Biochemist: The target is the cell division suppressor protein YneA from Bacillus velezensis: MAKESIIFVGLFTAILSAAILLVSCAGNDQSLSQYVKIKVQDGDTLWSLADHVAEKKHINKEDFIEWVTENNHLQTADIKPGDELILPVKKKHPAVYQLAIVN

The starting binder is this nanobody: EVQLVESGGGLVQPGGSLTLSCAASGSSISKYIVAWYRQAPGKKRELVAGITRRSIPYYMDSVKGRFTISRDNAKNSVYLQMNSLRAEDTAVYYCAASRMSDGGKRYWGQGTLVTVSS

The predicted pose of the binder on its target:
């Protein structure tokens, strides 16, 4: 095979593998498009986000945290500034205006 | 349908340790999110620590590094290891279980008293 063909096959395989991992990590995210995505800011924790959102939505904090860890495929509860998280909040919900929304 | 019983509370000096247990019956605890709450006299009940069904722990800031939540599905139990106890940790501690398939209903234990005093 020509060098260019081997390079394209290698790149396609790597891209396909990364896409499969992203889909697997994202889970069933087709239903997630209706939910807000935020960028984590300095000082945000899953706990502080749960306090802010759960109080407004009448949702248990532990259910909020469970939902976020499951649907963002988190391995720990530690989040860092710059991380993007999908939250169980509809895009037009009033609490959204207090969050750092992306998209 | 799940029933919870807390145990392990007591009187301890500042800097001491206690292990709280939350024993489940009537259903497998593995199906549930489990959390520990506490309520000090004259204060609202507050979430202290929780553990997801995938065993991801999380904590309020004031107990992080001192408390450890764990689950043992084989013993149908959840534990809260409390180290470096302070007077402000004095409260009745409750375990709560919930899951989304029950509409988010919380199942509460009866509570166990922890007193941290000289």
């Amino acid at each position: 095979m020509a060098k260019e063909s081997i390079i394209f096959v290698g790149l396609f395989t790597a891209i396909l593998s990364a896409a499969i991992l992203l889909v697997s990590c994202a889970g069933n995210d087709q239903s997630l498009s209706q939910y807000v995505k935020i960028k984590v800011q300095d000082g945000d924790t899953l706990w502080s986000l749960a306090d802010h959102v759960a109080e407004k939505k009448h949702i248990n904090k532990e259910d909020f945290i469970e939902w976020v860890t499951e649907n963002n495929h988190l391995q720990t509860a530690d989040i860092k500034p710059g991380d993007e998280l999908i939250l169980p909040v509809k895009k037009k919900h009033p609490a959204v205006y207090q969050l750092a929304i992306v998209n | 349908e799940v029933q919870l019983v807390e145990s392990g509370g007591g009187l301890v000096q500042p800097g001491g340790s206690l292990t709280l247990s939350c024993a489940a019956s009537g259903s497998s605890i593995s199906k549930y999110i489990v959390a520990w709450y506490r309520q000090a006299p004259g204060k609202k009940r507050e979430l202290v620590a929780g553990i997801t069904r995938r065993s991801i722990p999380y904590y309020m800031d004031s107990v992080k590094g001192r408390f450890t939540i764990s689950r043992d599905n084989a013993k149908n139990s959840v534990y809260l290891q409390m180290n470096s106890l302070r007077a402000e940790d004095t409260a009745v501690y409750y375990c709560a279980a919930s899951r989304m398939s029950d509409g988010g209903k919380r199942y509460w234990g009866q509570g166990t008293l922890v007193t941290v005093s000289s």

Structural biologist: All structures and binding effects here are model predictions, so experiments might show otherwise.

Biochemist: Numbering sequentially along each chain, what do I56->Q and Y59->M in the binder's CDR2 do?

Structural biologist: They are predicted to weaken binding greatly, so the starting design remains our reference. I56 rests against the target loop at Q75, T76 and A77, while Y59 only grazes target W47. A polar glutamine may suit that patch poorly, but the variant cannot be placed reliably and neither replacement is isolated.

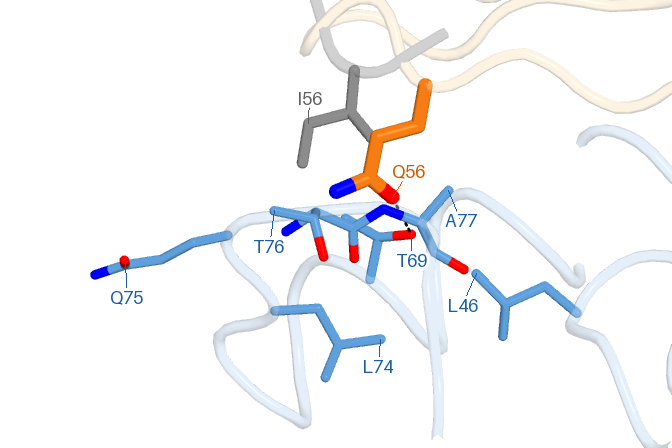
I56->Q near target Q75, T76 and A77, with the old side chain gray, the new one orange and target residues blue. In every panel, a dashed line is a polar contact in that particular model; only those that persist from model to model count as bonds in the text.

Biochemist: What about I33->N and A35->D in CDR1?

Structural biologist: The predicted effect is strongly negative. In the reference, both residues touch target E62, and I33 also meets D63 and E66. The new pose is uncertain, but aspartate beside this acidic patch plausibly brings repulsion, while asparagine gives up nonpolar packing.

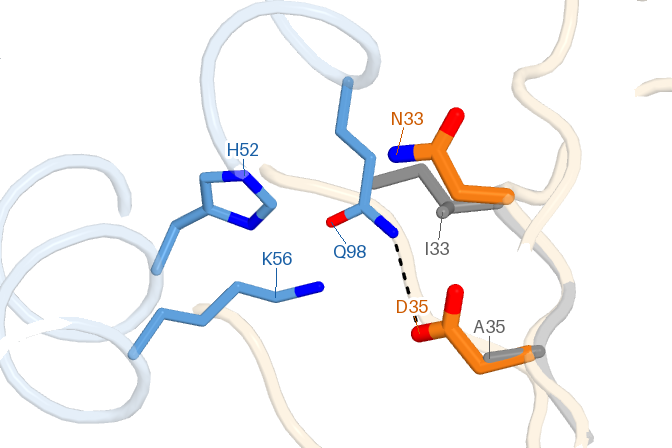
I33->N and A35->D with target H52, K56 and Q98, the old binder overlaid on the new pose.

Biochemist: And I33->V alone?

Structural biologist: That is expected to enhance affinity, and it becomes the reference. Valine keeps contact with target E62 and E66 but lets go of D63, while binder R53 gains packing against E66. Being a carbon shorter, yet still branched and nonpolar, it may let the target helix sit more snugly.

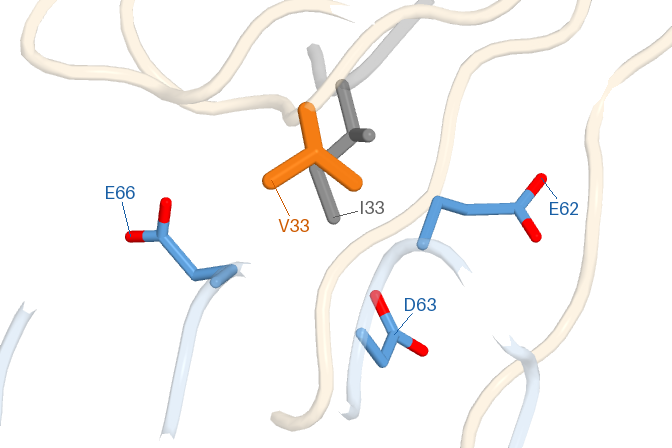
I33->V beside target E62, D63 and E66.

Biochemist: How do R99->E and G104->H in CDR3 fare?

Structural biologist: Predicted binding is essentially unchanged, so neither is kept. H104 preserves the backbone hydrogen bond to target N60 and adds packing and a hydrogen bond with D63, which E99 no longer brushes as arginine does. Binder M100 shifts from target W67 to E66. These gains and losses may cancel.

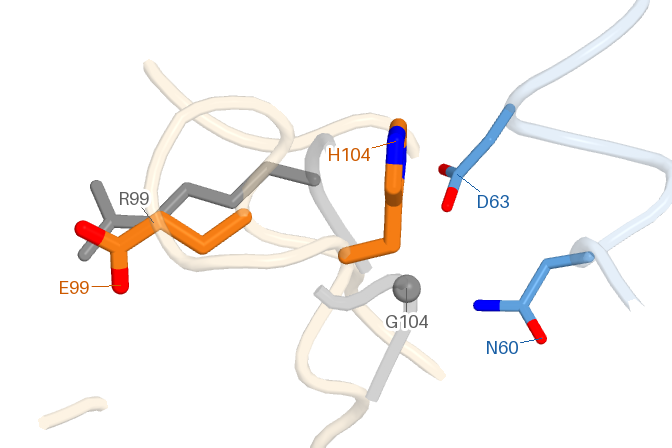
G104->H and R99->E with target N60 and D63.

Biochemist: What happens with V33->A, P57->A, Y58->F and M100->I, spread over all three CDRs?

Structural biologist: The predicted effect is neutral, and the reference stays. A33 only skims the target's acidic patch, and position 57 remains marginal. F58 keeps tyrosine's contacts with target W47, E62 and I65, and I100 keeps methionine's with D63 and W67. The salt bridge to target E70 passes from binder R54 to R53, and R99 gains a backbone hydrogen bond to target D63, perhaps offsetting the looser fit at 33.

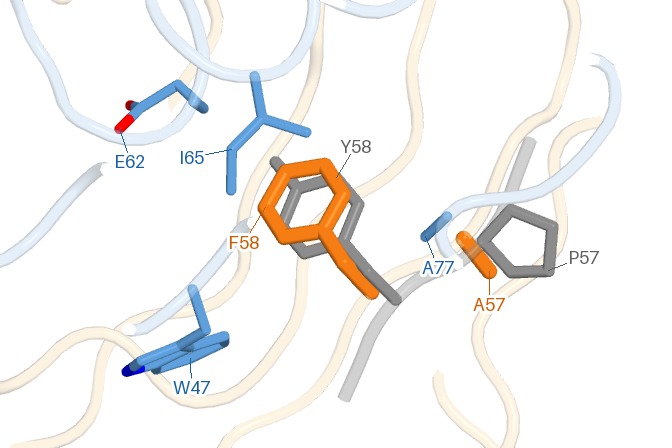
Y58->F and P57->A near target W47, E62, I65 and A77.

Biochemist: Suppose Y58->F comes with M100->F instead.

Structural biologist: This pair is predicted to strengthen binding slightly, and both enter the reference. F58 has the same partners as tyrosine, whereas F100 reaches target I59 and P88 in addition to D63 and W67. An aromatic ring covering more of that largely nonpolar patch is a reasonable explanation, although this step doesn't separate the replacements.

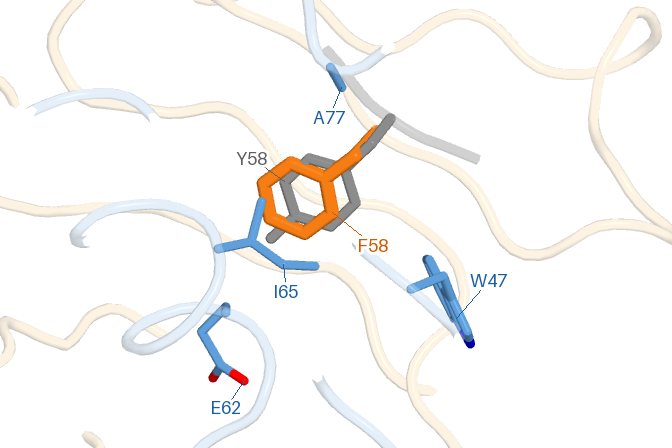
Y58->F among target W47, E62, I65 and A77.

Biochemist: What comes of V33->S, R53->T, P57->A and F100->Y?

Structural biologist: Expected affinity hardly moves, so none carries forward. T53 exchanges the salt bridge to target E66 for a hydrogen bond. Y100 gains a hydrogen bond to target K57 but loses P88. S33 and A57 make only glancing contact, and binder K64 loses its salt bridge to target D78. The new bonds may simply balance the losses.

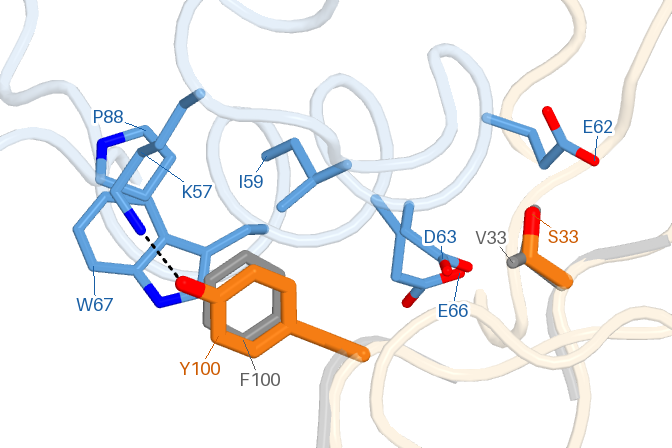
F100->Y and V33->S with target K57, I59, E62, E66, W67 and P88.

Biochemist: And I29->L, V33->S, F58->N and G103->S?

Structural biologist: Together they are expected to reduce affinity, and are dropped. Positions 29 and 103 make no lasting contact before or after. N58 retains target W47 and I65 but loses E62, while binder I56 and F100 lose target Q75 and D63, respectively. New hydrogen bonds from S33 and S98 to target E62 apparently don't compensate. Since S33 also appears in a neutral step, I suspect the loss of nonpolar bulk at 58.

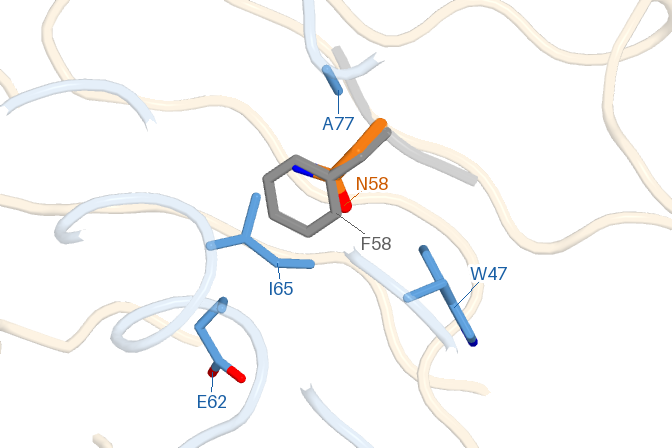
F58->N beside target W47, E62, I65 and A77.

Biochemist: How does V33->E do alongside G104->S, K105->Q and R106->H in CDR3?

Structural biologist: Binding is predicted to weaken sharply, leaving the reference in place. There, binder R106 forms a salt bridge with target E62 and, like the G104 backbone, a hydrogen bond with N60. No dependable pose emerges for the variant, but removing positive charges while adding a glutamate beside target E62 and E66 probably mismatches this acidic surface.

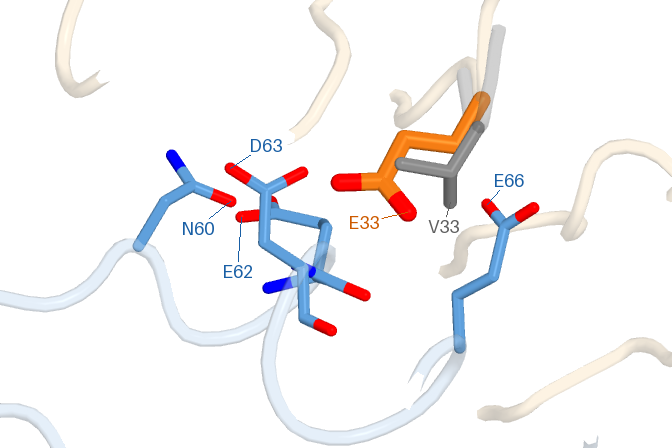
V33->E near target N60, E62, D63 and E66.

Biochemist: What about V33->H with T52->Y, R53->Y and Y59->N in CDR2?

Structural biologist: A large negative effect is predicted, so these are set aside. Binder V33, T52 and R53 all converge on target E66, with R53 supplying a salt bridge. Rings at all these positions could crowd the helix, though the new arrangement is too uncertain to confirm that.

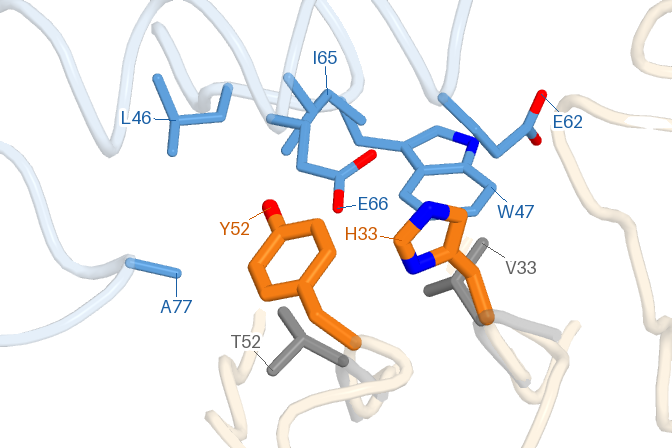
V33->H and T52->Y with target W47, E62, I65 and E66, the old binder overlaid on the new pose.

Biochemist: And V33->H paired with A35->N?

Structural biologist: This is expected to reduce affinity severely, and isn't kept. V33 and A35 are compact side chains lying against target E62, so larger polar ones may not fit. With no trustworthy pose and neither replacement tried alone, I can't say which matters more.

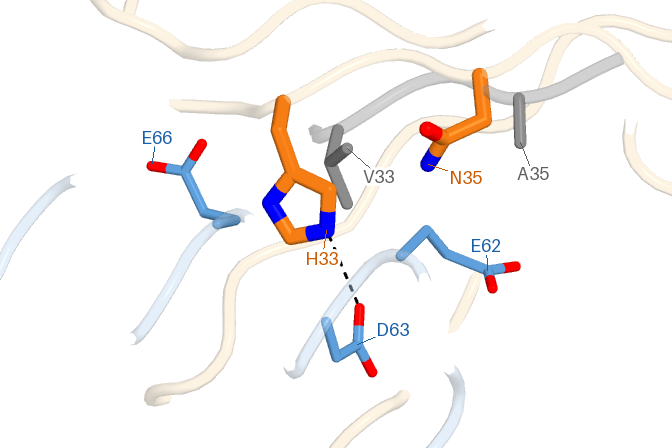
V33->H and A35->N beside target E62, D63 and E66.

Biochemist: What does R53->T do by itself?

Structural biologist: It leaves predicted binding about level, and the reference keeps arginine. Threonine preserves the packing and backbone hydrogen bond with target E66, and substitutes a hydrogen bond for the salt bridge. Binder K64 loses target D78, and F100 loses target D63 and P88, without evident cost. A positive charge at 53 therefore seems dispensable.

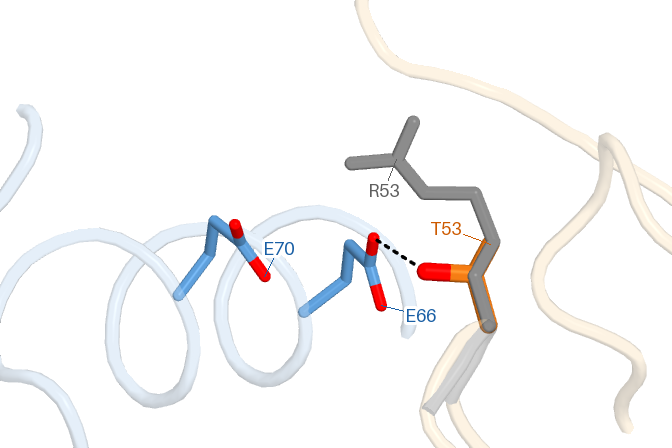
R53->T with target E66 and E70.

Biochemist: How about K31->I in CDR1 with F58->I?

Structural biologist: No real change in affinity is expected, and neither is adopted. Position 31 has no stable target contact either way. I58 holds target W47 and I65 and trades E62 for L46 and A77, while binder K64 and F100 lose target D78 and D63, respectively. Compared with asparagine, this suggests that nonpolar character matters more at 58 than a ring.

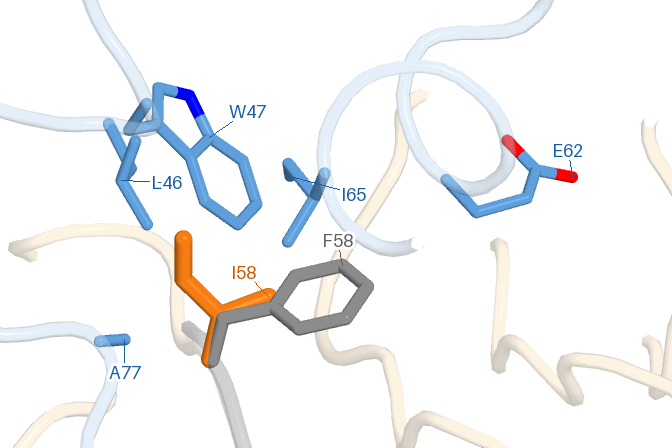
F58->I among target L46, W47, E62, I65 and A77.

Biochemist: And R54->K in CDR2?

Structural biologist: The predicted effect is negligible, so the reference stands. Lysine keeps the salt bridge to target E70 and lies against that residue, but gives up arginine's hydrogen bonds to the target backbone at T69 and L74. Binder K64 again loses target D78. The charge at 54 may matter more than those hydrogen bonds.

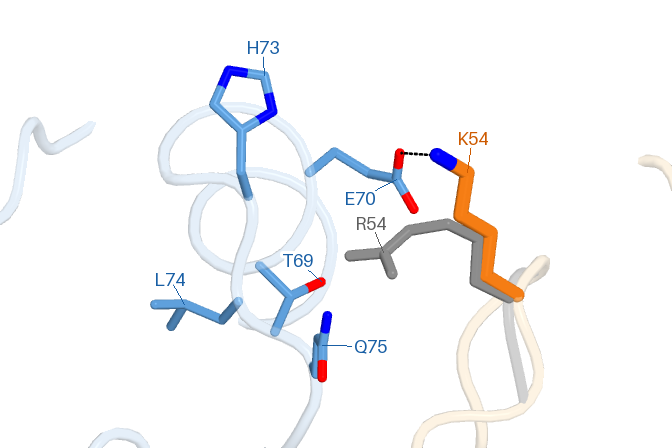
R54->K near target T69, E70 and L74.

Biochemist: What follows from R54->F, I56->M, S98->H and F100->Y?

Structural biologist: They are predicted to weaken binding drastically, and are discarded. Phenylalanine cannot reproduce R54's salt bridge to target E70, and histidine may be too large where S98 hydrogen-bonds to target D63. Methionine could also disturb the fit against target Q75 to A77. Y100 is tolerated in an earlier combination, but without a credible pose the cause stays open.

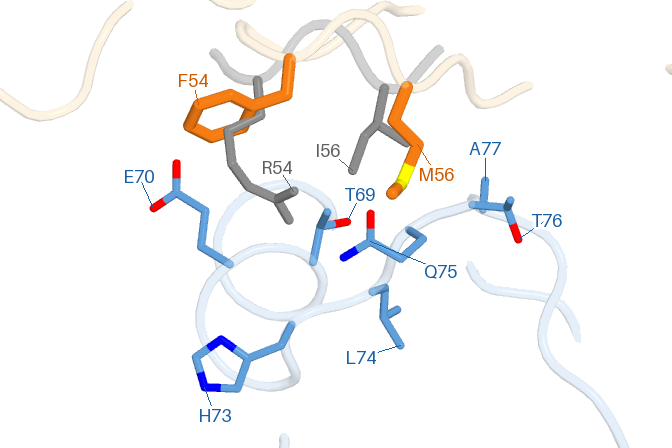
I56->M and R54->F with target T69, E70, L74, Q75, T76 and A77.

Biochemist: What if R53->T and R54->K are combined with S55->G and G104->M?

Structural biologist: This step is expected to enhance affinity slightly, and becomes the reference. T53 hydrogen-bonds to target E66, K54 keeps the salt bridge to E70, and position 55 still has no steady contact. M104 retains glycine's backbone hydrogen bond to target N60 and adds packing against H58 and I59, while binder K105 gains a backbone hydrogen bond to N60. Since the replacements at 53 and 54 are each neutral alone, methionine's reach is a plausible contributor, but G55 or the combination could matter too.

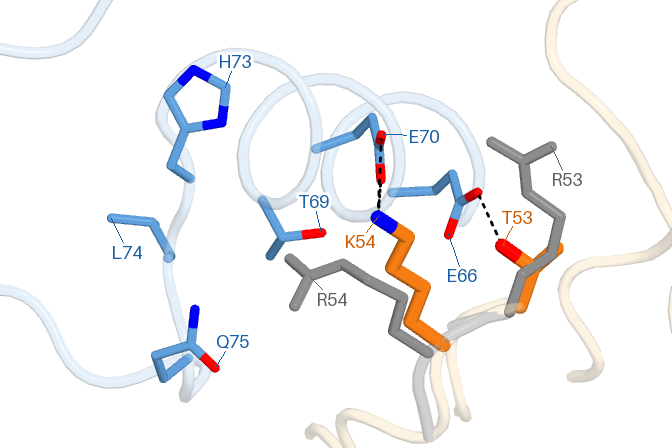
R54->K and R53->T beside target E66, T69, E70 and L74.

Biochemist: Which design comes out best overall?

Structural biologist: This latest reference, carrying I33->V, R53->T, R54->K, S55->G, Y58->F, M100->F and G104->M. Its interface is modelled with confidence, and it is predicted to bind far more strongly than the starting nanobody. Its sequence is: EVQLVESGGGLVQPGGSLTLSCAASGSSISKYVVAWYRQAPGKKRELVAGITTKGIPFYMDSVKGRFTISRDNAKNSVYLQMNSLRAEDTAVYYCAASRFSDGMKRYWGQGTLVTVSS

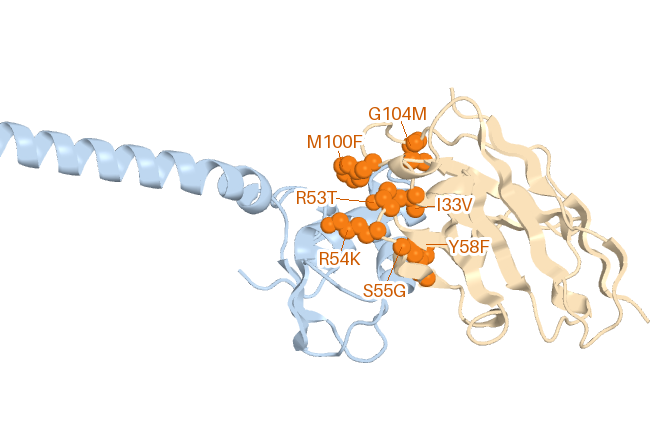
The final complex, with the target pale blue, the binder pale orange and side chains that differ from the start as orange spheres.

Biochemist: So what does this target want from a binder?

Structural biologist: The predictions favor a close fit over the acidic helix bearing target E62, D63, E66 and E70. That means compact side chains at binder 33 and 35, here valine and alanine, surrounded by polar partners: Y37 and R106 for target E62, S98 for D63, threonine or arginine at 53 for E66, and lysine or arginine at 54 for E70. Some of these roles rest on modelled contacts alone; Y37, for example, is never varied.

On the flanks, they favor nonpolar packing: phenylalanine or isoleucine at binder 58 against target W47 and I65, supported by framework L47 and M60; I56 against the target loop at Q75 to A77; F100 against target I59, W67 and P88; and possibly M104 against target H58 and I59, with the CDR3 backbone bonded to N60.

They disfavor combinations that put acidic or bulky polar residues at binder 33 or 35, crowd 52 and 53 with rings, bring polar amides to 56 or 58, or strip the positive charge from 54 or 106.